Researcher: The target is the arsenite efflux transporter metallochaperone ArsD, from Pseudomonadota.

Target sequence: MKKLEIYDPAMCCSTGVCGPEVDPVLVQFAADLKWVAEQGVTVQRYNLGQEPQAFAANADVVKQMATGMDRLPVVLVDGEIVSAGIYLTRAQLAHKLGLA

Starting nanobody, numbered sequentially along the chain: QVQLVESGGGLVRTGGSLRLSCAASGSSLIVSVWKWYRQAPGLQREWIATIISNDHIEYASSVEGRFTGSRENEETVYLYLNNLEPEDTAVYYCEVRDLLRGKKYWGQGTQVTVSS

The predicted pose of the binder on its target:
């Protein structure tokens, strides 16, 4: 069973960015992650602003962040980084996970 | 604001050892990267080590095998200097980059002097 981990940048729902305004990329990504979970993949998602300890516990993620702030989100499959700095499409997620 | 204080420097003979400490105060540094640098008189500041965690430490070739870094907690790192040579004489500085807040801090340095 594959494990998908997503380390998101700091996103605060109490800001105007996290308010009632909808980011279509993030809405689609959340739907795609739900679809991924329905395929039997374990999905874990961390937000830097709320779960900094999860970031600190993964040196590969910290190393990406040290390269630049734009390296988030970092996406891992079975503990290995498969992308950084972009939100993958459903087709890309399926490919990285061997579902397609 | 974060303040960094280096300590543990001093005068030591060739072949001796020292432990340098860098302690932070002021803010939590949960997601951070620590670096050690040194600067000998008349030379440019030289990177010597990067500490992300105890399992992820990188060293400059000039000190690899002789110097060992470690991280005690979120606010403190060490640099163990072994088999010191006169060429290691320098002011040693630590730097911390707070990745959560996007800020970088330097200490004032600690002097290491290695006599022949």
């Amino acid at each position: 069973m594959k494990k998908l981990e997503i380390y998101d940048p700091a996103m605060c729902c109490s800001t105007g960015v996290c308010g009632p305004e909808v980011d279509p990329v993030l809405v689609q990504f959340a739907a795609d992650l739900k679809w991924v979970a329905e395929q039997g993949v374990t999905v874990q998602r961390y937000n830097l602003g709320q779960e900094p300890q999860a970031f600190a516990a993964n040196a590969d993620v910290v190393k990406q962040m040290a390269t630049g702030m734009d390296r988030l989100p970092v996406v891992l499959v079975d503990g290995e980084i498969v992308s950084a700095g972009i939100y993958l499409t459903r087709a890309q997620l399926a490919h990285k996970l061997g579902l397609a | 604001q974060v303040q960094l204080v280096e300590s543990g420097g001093g005068l030591v003979r060739t072949g001796g050892s020292l432990r340098l400490s860098c302690a932070a105060s002021g803010s939590s540094l949960i997601v951070s990267v620590w670096k050690w640098y040194r600067q000998a008189p008349g030379l440019q500041r030289e990177w010597i080590a990067t500490i992300i965690s105890n399992d992820h430490i990188e060293y400059a070739s000039s000190v690899e095998g002789r110097f060992t870094g470690s991280r005690e907690n979120e606010e403190t790192v060490y640099l163990y200097l072994n088999n010191l040579e006169p060429e290691d004489t320098a002011v040693y500085y630590c730097e911390v980059r707070d990745l959560l807040r996007g800020k970088k801090y330097w200490g004032q340095g600690t002097q290491v002097t290695v006599s022949s």

Modeller: All structures here, and all verdicts on whether binding rises, falls or holds, are computed rather than measured.

Researcher: What does I52P, in CDR2, do to the starting design?

Modeller: It is predicted to destabilize the complex severely. The binder's Ile52 rests against Ala59, Val62 and Lys63 on a helical stretch of the target, and with proline no reliable binding arrangement emerges. Proline has less reach and restricts the backbone, so it may both lose that packing and distort CDR2.

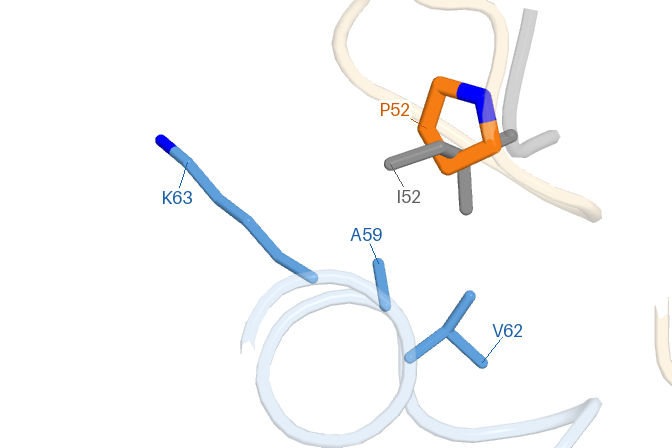
I52P beside target Ala59, Val62 and Lys63, with the old side chain in gray, the new one in orange and target residues in blue. Throughout, dashed lines are the polar contacts of just the one model drawn; some don't hold up in repeat predictions, and the text doesn't count them.

Researcher: And G102W, in CDR3?

Modeller: That scores far above the starting design and becomes the incumbent. Gly102 has no lasting contact, whereas tryptophan lies against the target's Ala66, Gly68 and Met69, where a helix gives way to a loop. Small residues there plausibly leave room for a broad, flat ring. The binder's Val31 also gains contact with target Phe55, while its Arg97 gives up a hydrogen bond to the backbone of target Ala66.

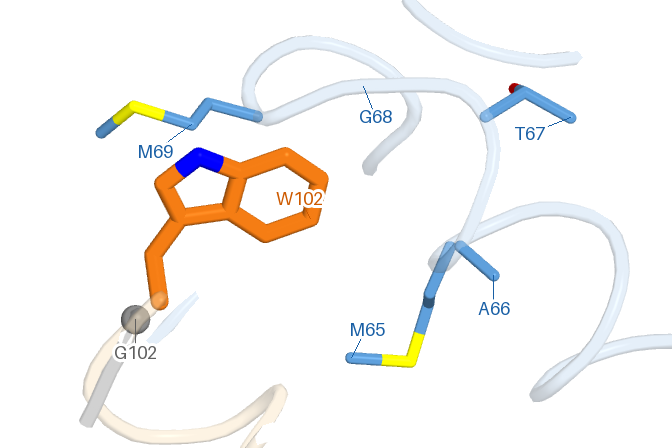
G102W with target residues Met65 through Met69.

Researcher: With Trp102 carried forward, how does I52E fare?

Modeller: It ranks far lower, and the variant has no dependable pose. Glutamate might seem a partner for the target's Lys63, but Ile52 also covers target Ala59 and Val62. Burying a carboxylate against those nonpolar side chains probably costs more than the nearby lysine can repay.

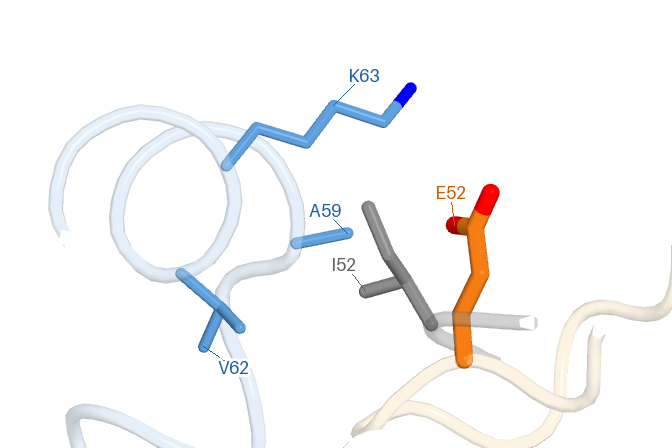
I52E with target Ala59, Val62 and Lys63.

Researcher: What about I57T/W102E, in CDR2 and CDR3?

Modeller: The pair is predicted to be strongly deleterious. Neither isoleucine nor threonine at binder position 57 engages the target consistently. Glu102 keeps target Met69 but loses Ala66 and Gly68, and the binder's Val31 leaves target Phe55. Binder Arg97 regains its hydrogen bond and leans on Ala66, evidently without compensating. The missing ring is the likelier cause, though this variant cannot separate the substitutions.

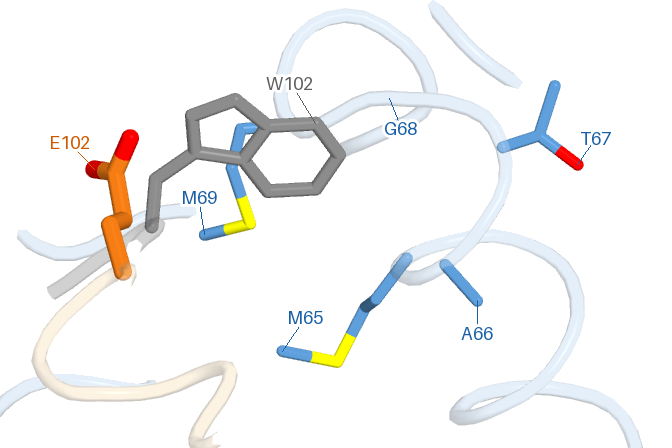
W102E with target residues Met65 through Met69.

Researcher: How does V31R, in CDR1, compare with the incumbent?

Modeller: It underperforms badly in silico. The binder's Val31 nestles among the target's Pro52, Phe55 and Met65, a nonpolar patch suited to a compact hydrocarbon side chain. With arginine the complex has no trustworthy placement, presumably because the side chain is too long for that space and brings a charge into it.

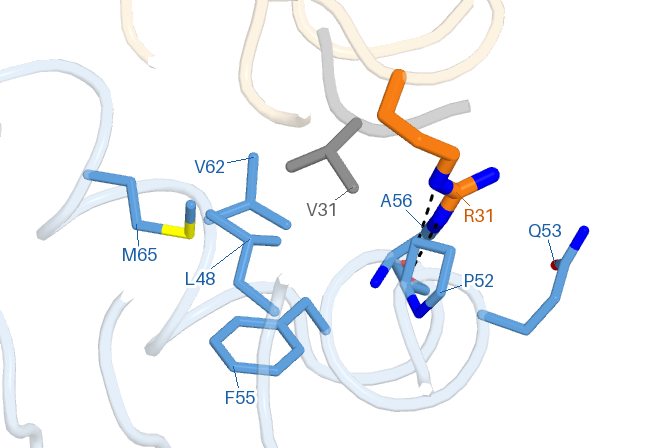
V31R with target residues including Pro52, Phe55, Val62 and Met65.

Researcher: What happens with W102M?

Modeller: The variant scores far below the incumbent. Methionine touches only the target's Met69, leaving Ala66 and Gly68. Again the binder's Arg97 recovers its hydrogen bond while its Val31 loses target Phe55. Hydrophobicity alone seems insufficient at this position, since a thin, flexible chain cannot cover the same surface as an indole ring.

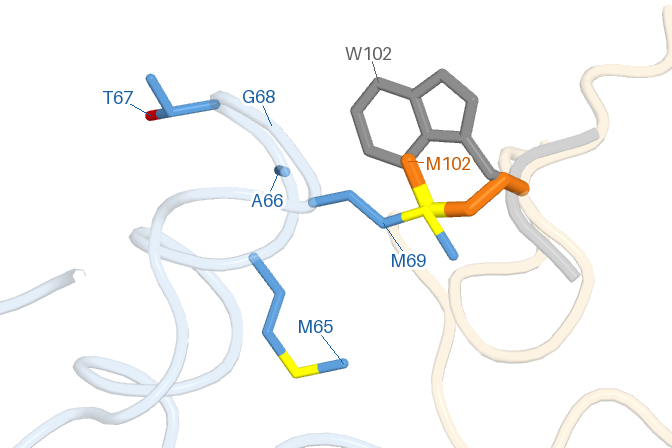
W102M with target residues Met65 through Met69.

Researcher: And H56M, in CDR2?

Modeller: It is predicted to stabilize the complex, so Met56 joins Trp102 in the incumbent. The binder's His56 touches just Ala59 of the target, while methionine extends to Asp60 and Lys63 as well. Its flexible chain can probably settle along the helix, against the hydrocarbon portions of those charged residues, more readily than a rigid imidazole.

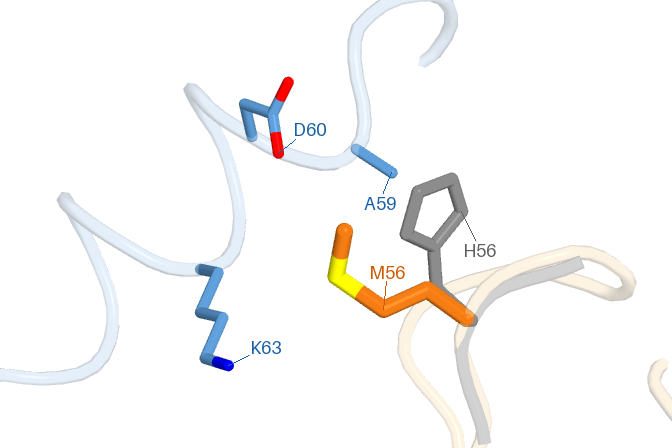
H56M with target Ala59, Asp60 and Lys63.

Researcher: What does methionine do in CDR1, as V31M?

Modeller: A large destabilization is predicted. The binder's Val31 fits against target Pro52, Phe55 and Met65, but the methionine variant finds no convincing binding mode. Because methionine is uncharged and fares poorly just as arginine does, size or shape is probably the constraint: this site appears to want a short side chain.

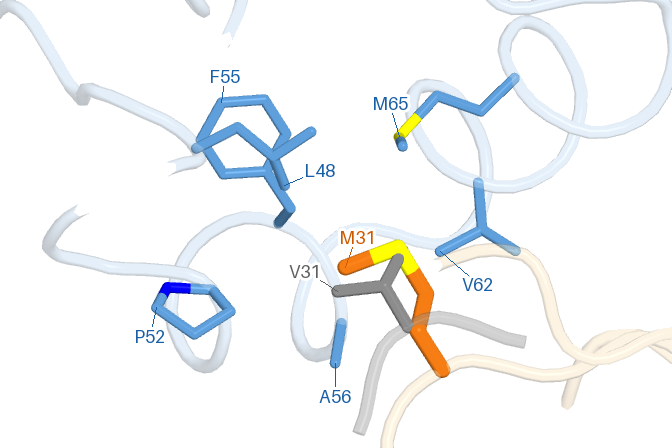
V31M with target residues including Pro52, Phe55, Val62 and Met65.

Researcher: How about I30V/S32E, on either side of Val31?

Modeller: That variant ranks lower. The binder's Ile30 meets target Pro52 and Gln53, and the shorter valine reaches only Pro52. Glu32, like the serine it replaces, merely grazes target Val62. Elsewhere, binder Glu74 in the framework loses its hydrogen bond to target Gln53, and binder Val31 and Trp102 lose target Phe55 and Ala66, respectively. The fit seems to loosen widely, but neither substitution can be blamed individually.

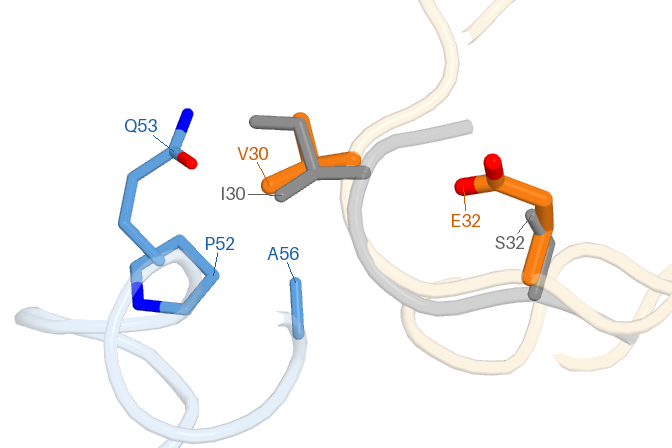
I30V/S32E with target Pro52, Gln53 and Ala56.

Researcher: And L100I/K103R, both in CDR3?

Modeller: Together they outperform the incumbent in silico, and both are carried forward alongside Met56 and Trp102. The binder's Ile100 sits against Leu48 in a target loop, as leucine does, and neither lysine nor arginine at position 103 holds a stable contact. The contacts therefore don't explain the gain, and either substitution could be responsible.

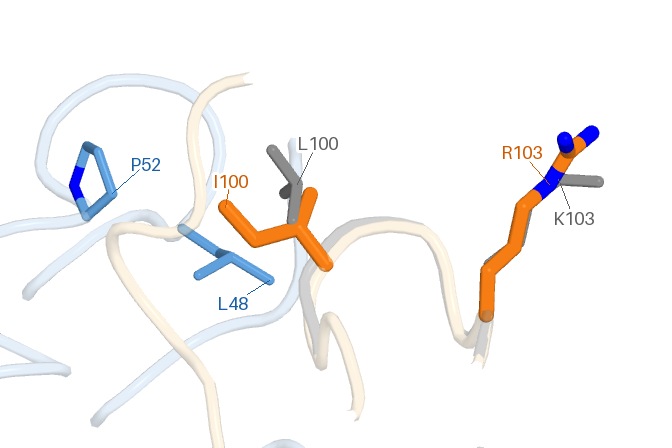
L100I/K103R with target Leu48 and Pro52.

Researcher: What is the prediction for L99M, also in CDR3?

Modeller: It is predicted to be deleterious. The binder's Met99 lies on target Met65 and Ala66 just as Leu99 does, so the visible differences are in other binder residues: Val31 picks up target Val62, and Trp102 loses Ala66. Leucine's particular shape may help seat the surrounding side chains.

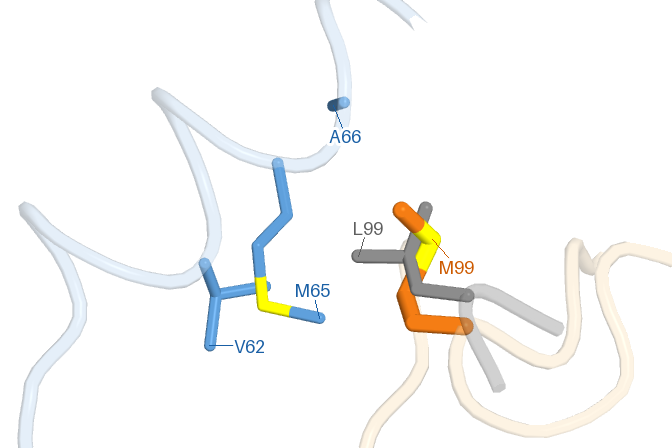
L99M with target Val62, Met65 and Ala66.

Researcher: And L99I?

Modeller: This also scores below the incumbent. Isoleucine preserves the contacts with target Met65 and Ala66, but the binder's Val31 trades target Phe55 and Met65 for Val62. Moving the branch closer to the backbone may nudge CDR1 off its patch. As with methionine, keeping the same partners does not guarantee the same overall fit.

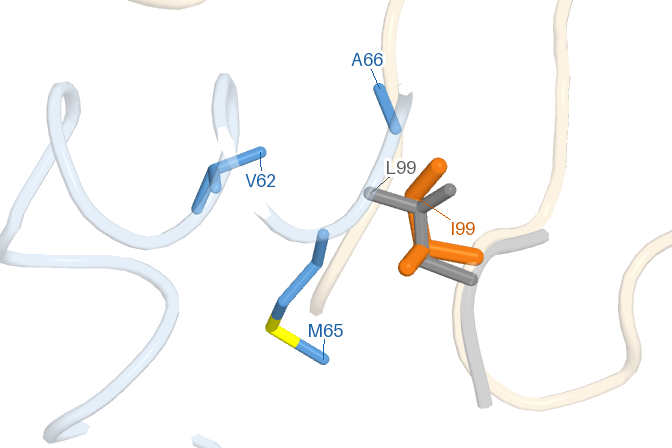
L99I with target Val62, Met65 and Ala66.

Researcher: Where does W102Q rank?

Modeller: Far lower than the incumbent. Glutamine retains only Met69 of the tryptophan's target partners, the binder's Val31 parts from target Phe55, and its Arg97 bonds to the backbone of target Ala66 again. Glutamate, methionine and glutamine give much the same picture despite their different polarity, which points to the absent ring as the shared problem.

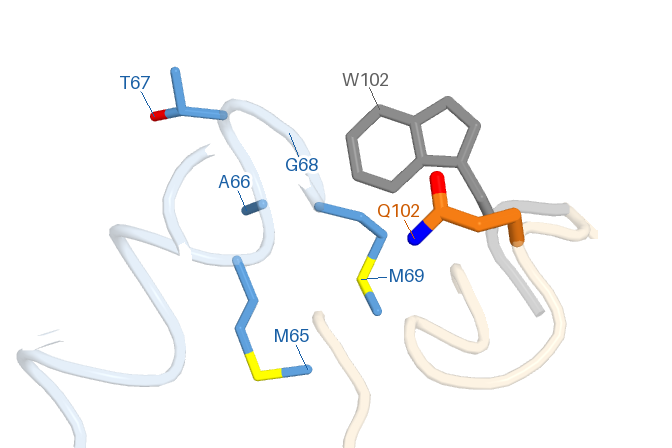
W102Q with target residues Met65 through Met69.

Researcher: What about E58T/L99E, in CDR2 and CDR3?

Modeller: The combination is predicted to destabilize the complex greatly, and no credible pose remains. In the incumbent, binder Glu58 forms a salt bridge with target Lys63, and binder Leu99 covers target Met65 and Ala66. Threonine cannot supply that charge, while glutamate would bring one onto a nonpolar surface. Both could hurt, and their shares are unknown.

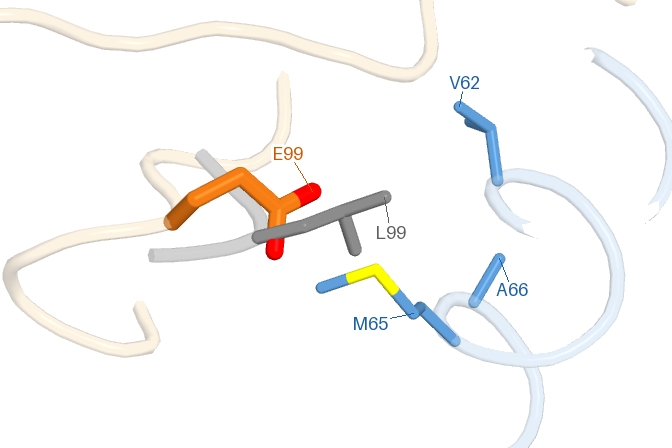
L99E with target Val62, Met65 and Ala66, with the variant laid onto the earlier design's pose.

Researcher: And E58K on its own?

Modeller: It underperforms in silico. The salt bridge gives way to a binder lysine close to the target's Lys63, and the binder's Met56 slips off target Asp60. Repulsion replacing attraction is the natural reading, suggesting that the negative charge at position 58 is useful, although the binder still docks without it.

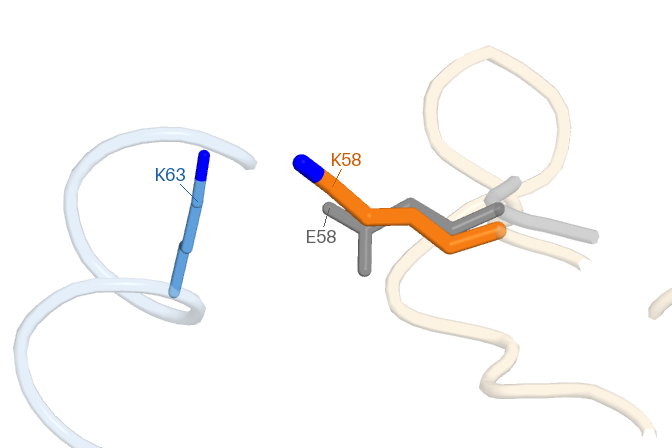
E58K with target Lys63.

Researcher: How does I52L do?

Modeller: It ranks below the incumbent, though less drastically than the proline and glutamate variants did against theirs. The binder's Leu52 keeps target Val62 and Lys63 but misses Ala59, and binder Met56 loses target Asp60. Nonpolar bulk seems enough to preserve the pose, while isoleucine's branching probably matches this face of the helix more closely.

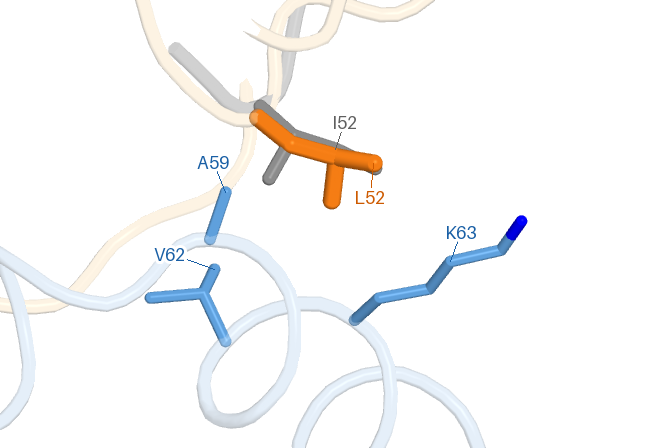
I52L with target Ala59, Val62 and Lys63.

Researcher: What happens with M56H/W102Q?

Modeller: The predicted effect is strongly deleterious. The binder's His56 retreats to target Ala59 alone, and its Gln102 to target Met69. Binder Arg97 hydrogen-bonds to and rests on target Ala66, while binder Val31 loses target Phe55. W102Q already causes a large drop by itself, so it could account for much of this, although the earlier comparison at position 56 also favors methionine.

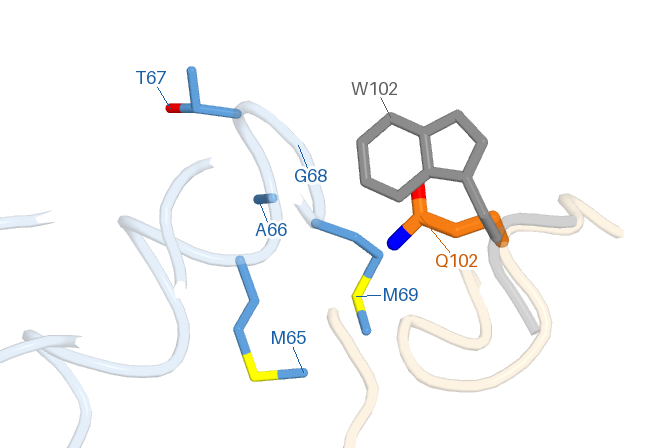
W102Q with target residues Met65 through Met69.

Researcher: And W102Y?

Modeller: Tyrosine scores below tryptophan, though by less than the nonaromatic replacements. It touches target Met69 without reaching Ala66 or Gly68, yet the binder's Val31 stays on target Phe55. An aromatic ring may be enough to maintain the overall seating, with the larger indole needed to span the whole patch. The incumbent stands.

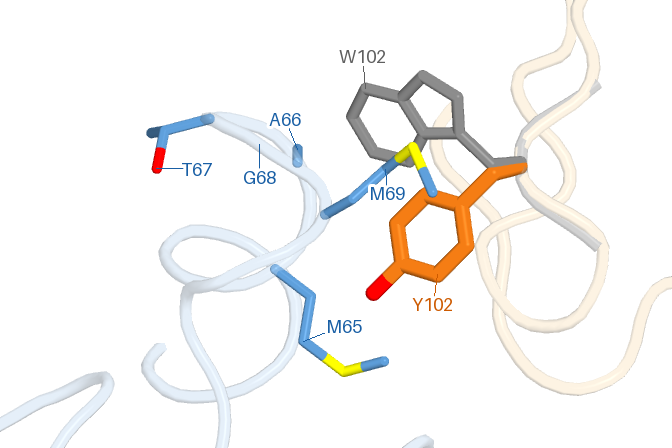
W102Y with target residues Met65 through Met69.

Researcher: Which design is best overall?

Modeller: The one carrying H56M/L100I/G102W/K103R. It ranks far higher than the starting nanobody, and its interface is predicted with confidence.

Final sequence: QVQLVESGGGLVRTGGSLRLSCAASGSSLIVSVWKWYRQAPGLQREWIATIISNDMIEYASSVEGRFTGSRENEETVYLYLNNLEPEDTAVYYCEVRDLIRWRKYWGQGTQVTVSS

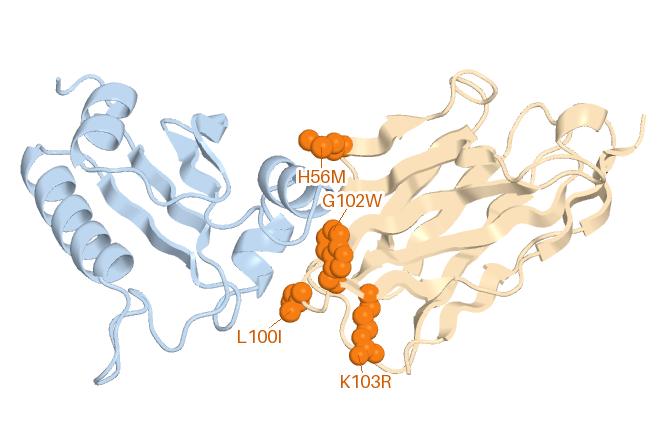
The whole final complex, with the target in pale blue, the binder in pale orange and the side chains that differ from the start as orange spheres.

Researcher: So what does this target want from a binder?

Modeller: The predictions favor closely fitted, mostly nonpolar side chains, supported by a salt bridge. In CDR3, that means tryptophan at 102 across target Ala66, Gly68 and Met69, and leucine at 99 on target Met65 and Ala66. Isoleucine at 100 meets target Leu48, though its benefit is seen only together with binder Arg103.

In CDR1, they favor a compact valine at 31 among target Pro52, Phe55 and Met65 and, more tentatively, isoleucine at 30 against target Pro52 and Gln53. In CDR2, they favor isoleucine at 52 on target Ala59, Val62 and Lys63, methionine at 56 along the same helix, and glutamate at 58 opposite Lys63.

They argue against long side chains at binder position 31, proline or glutamate at 52, a positive charge at 58, and smaller side chains at 102, especially nonaromatic ones. Even conservative swaps at 52 and 99 are predicted to weaken binding, so shape appears to matter here as well as hydrophobicity.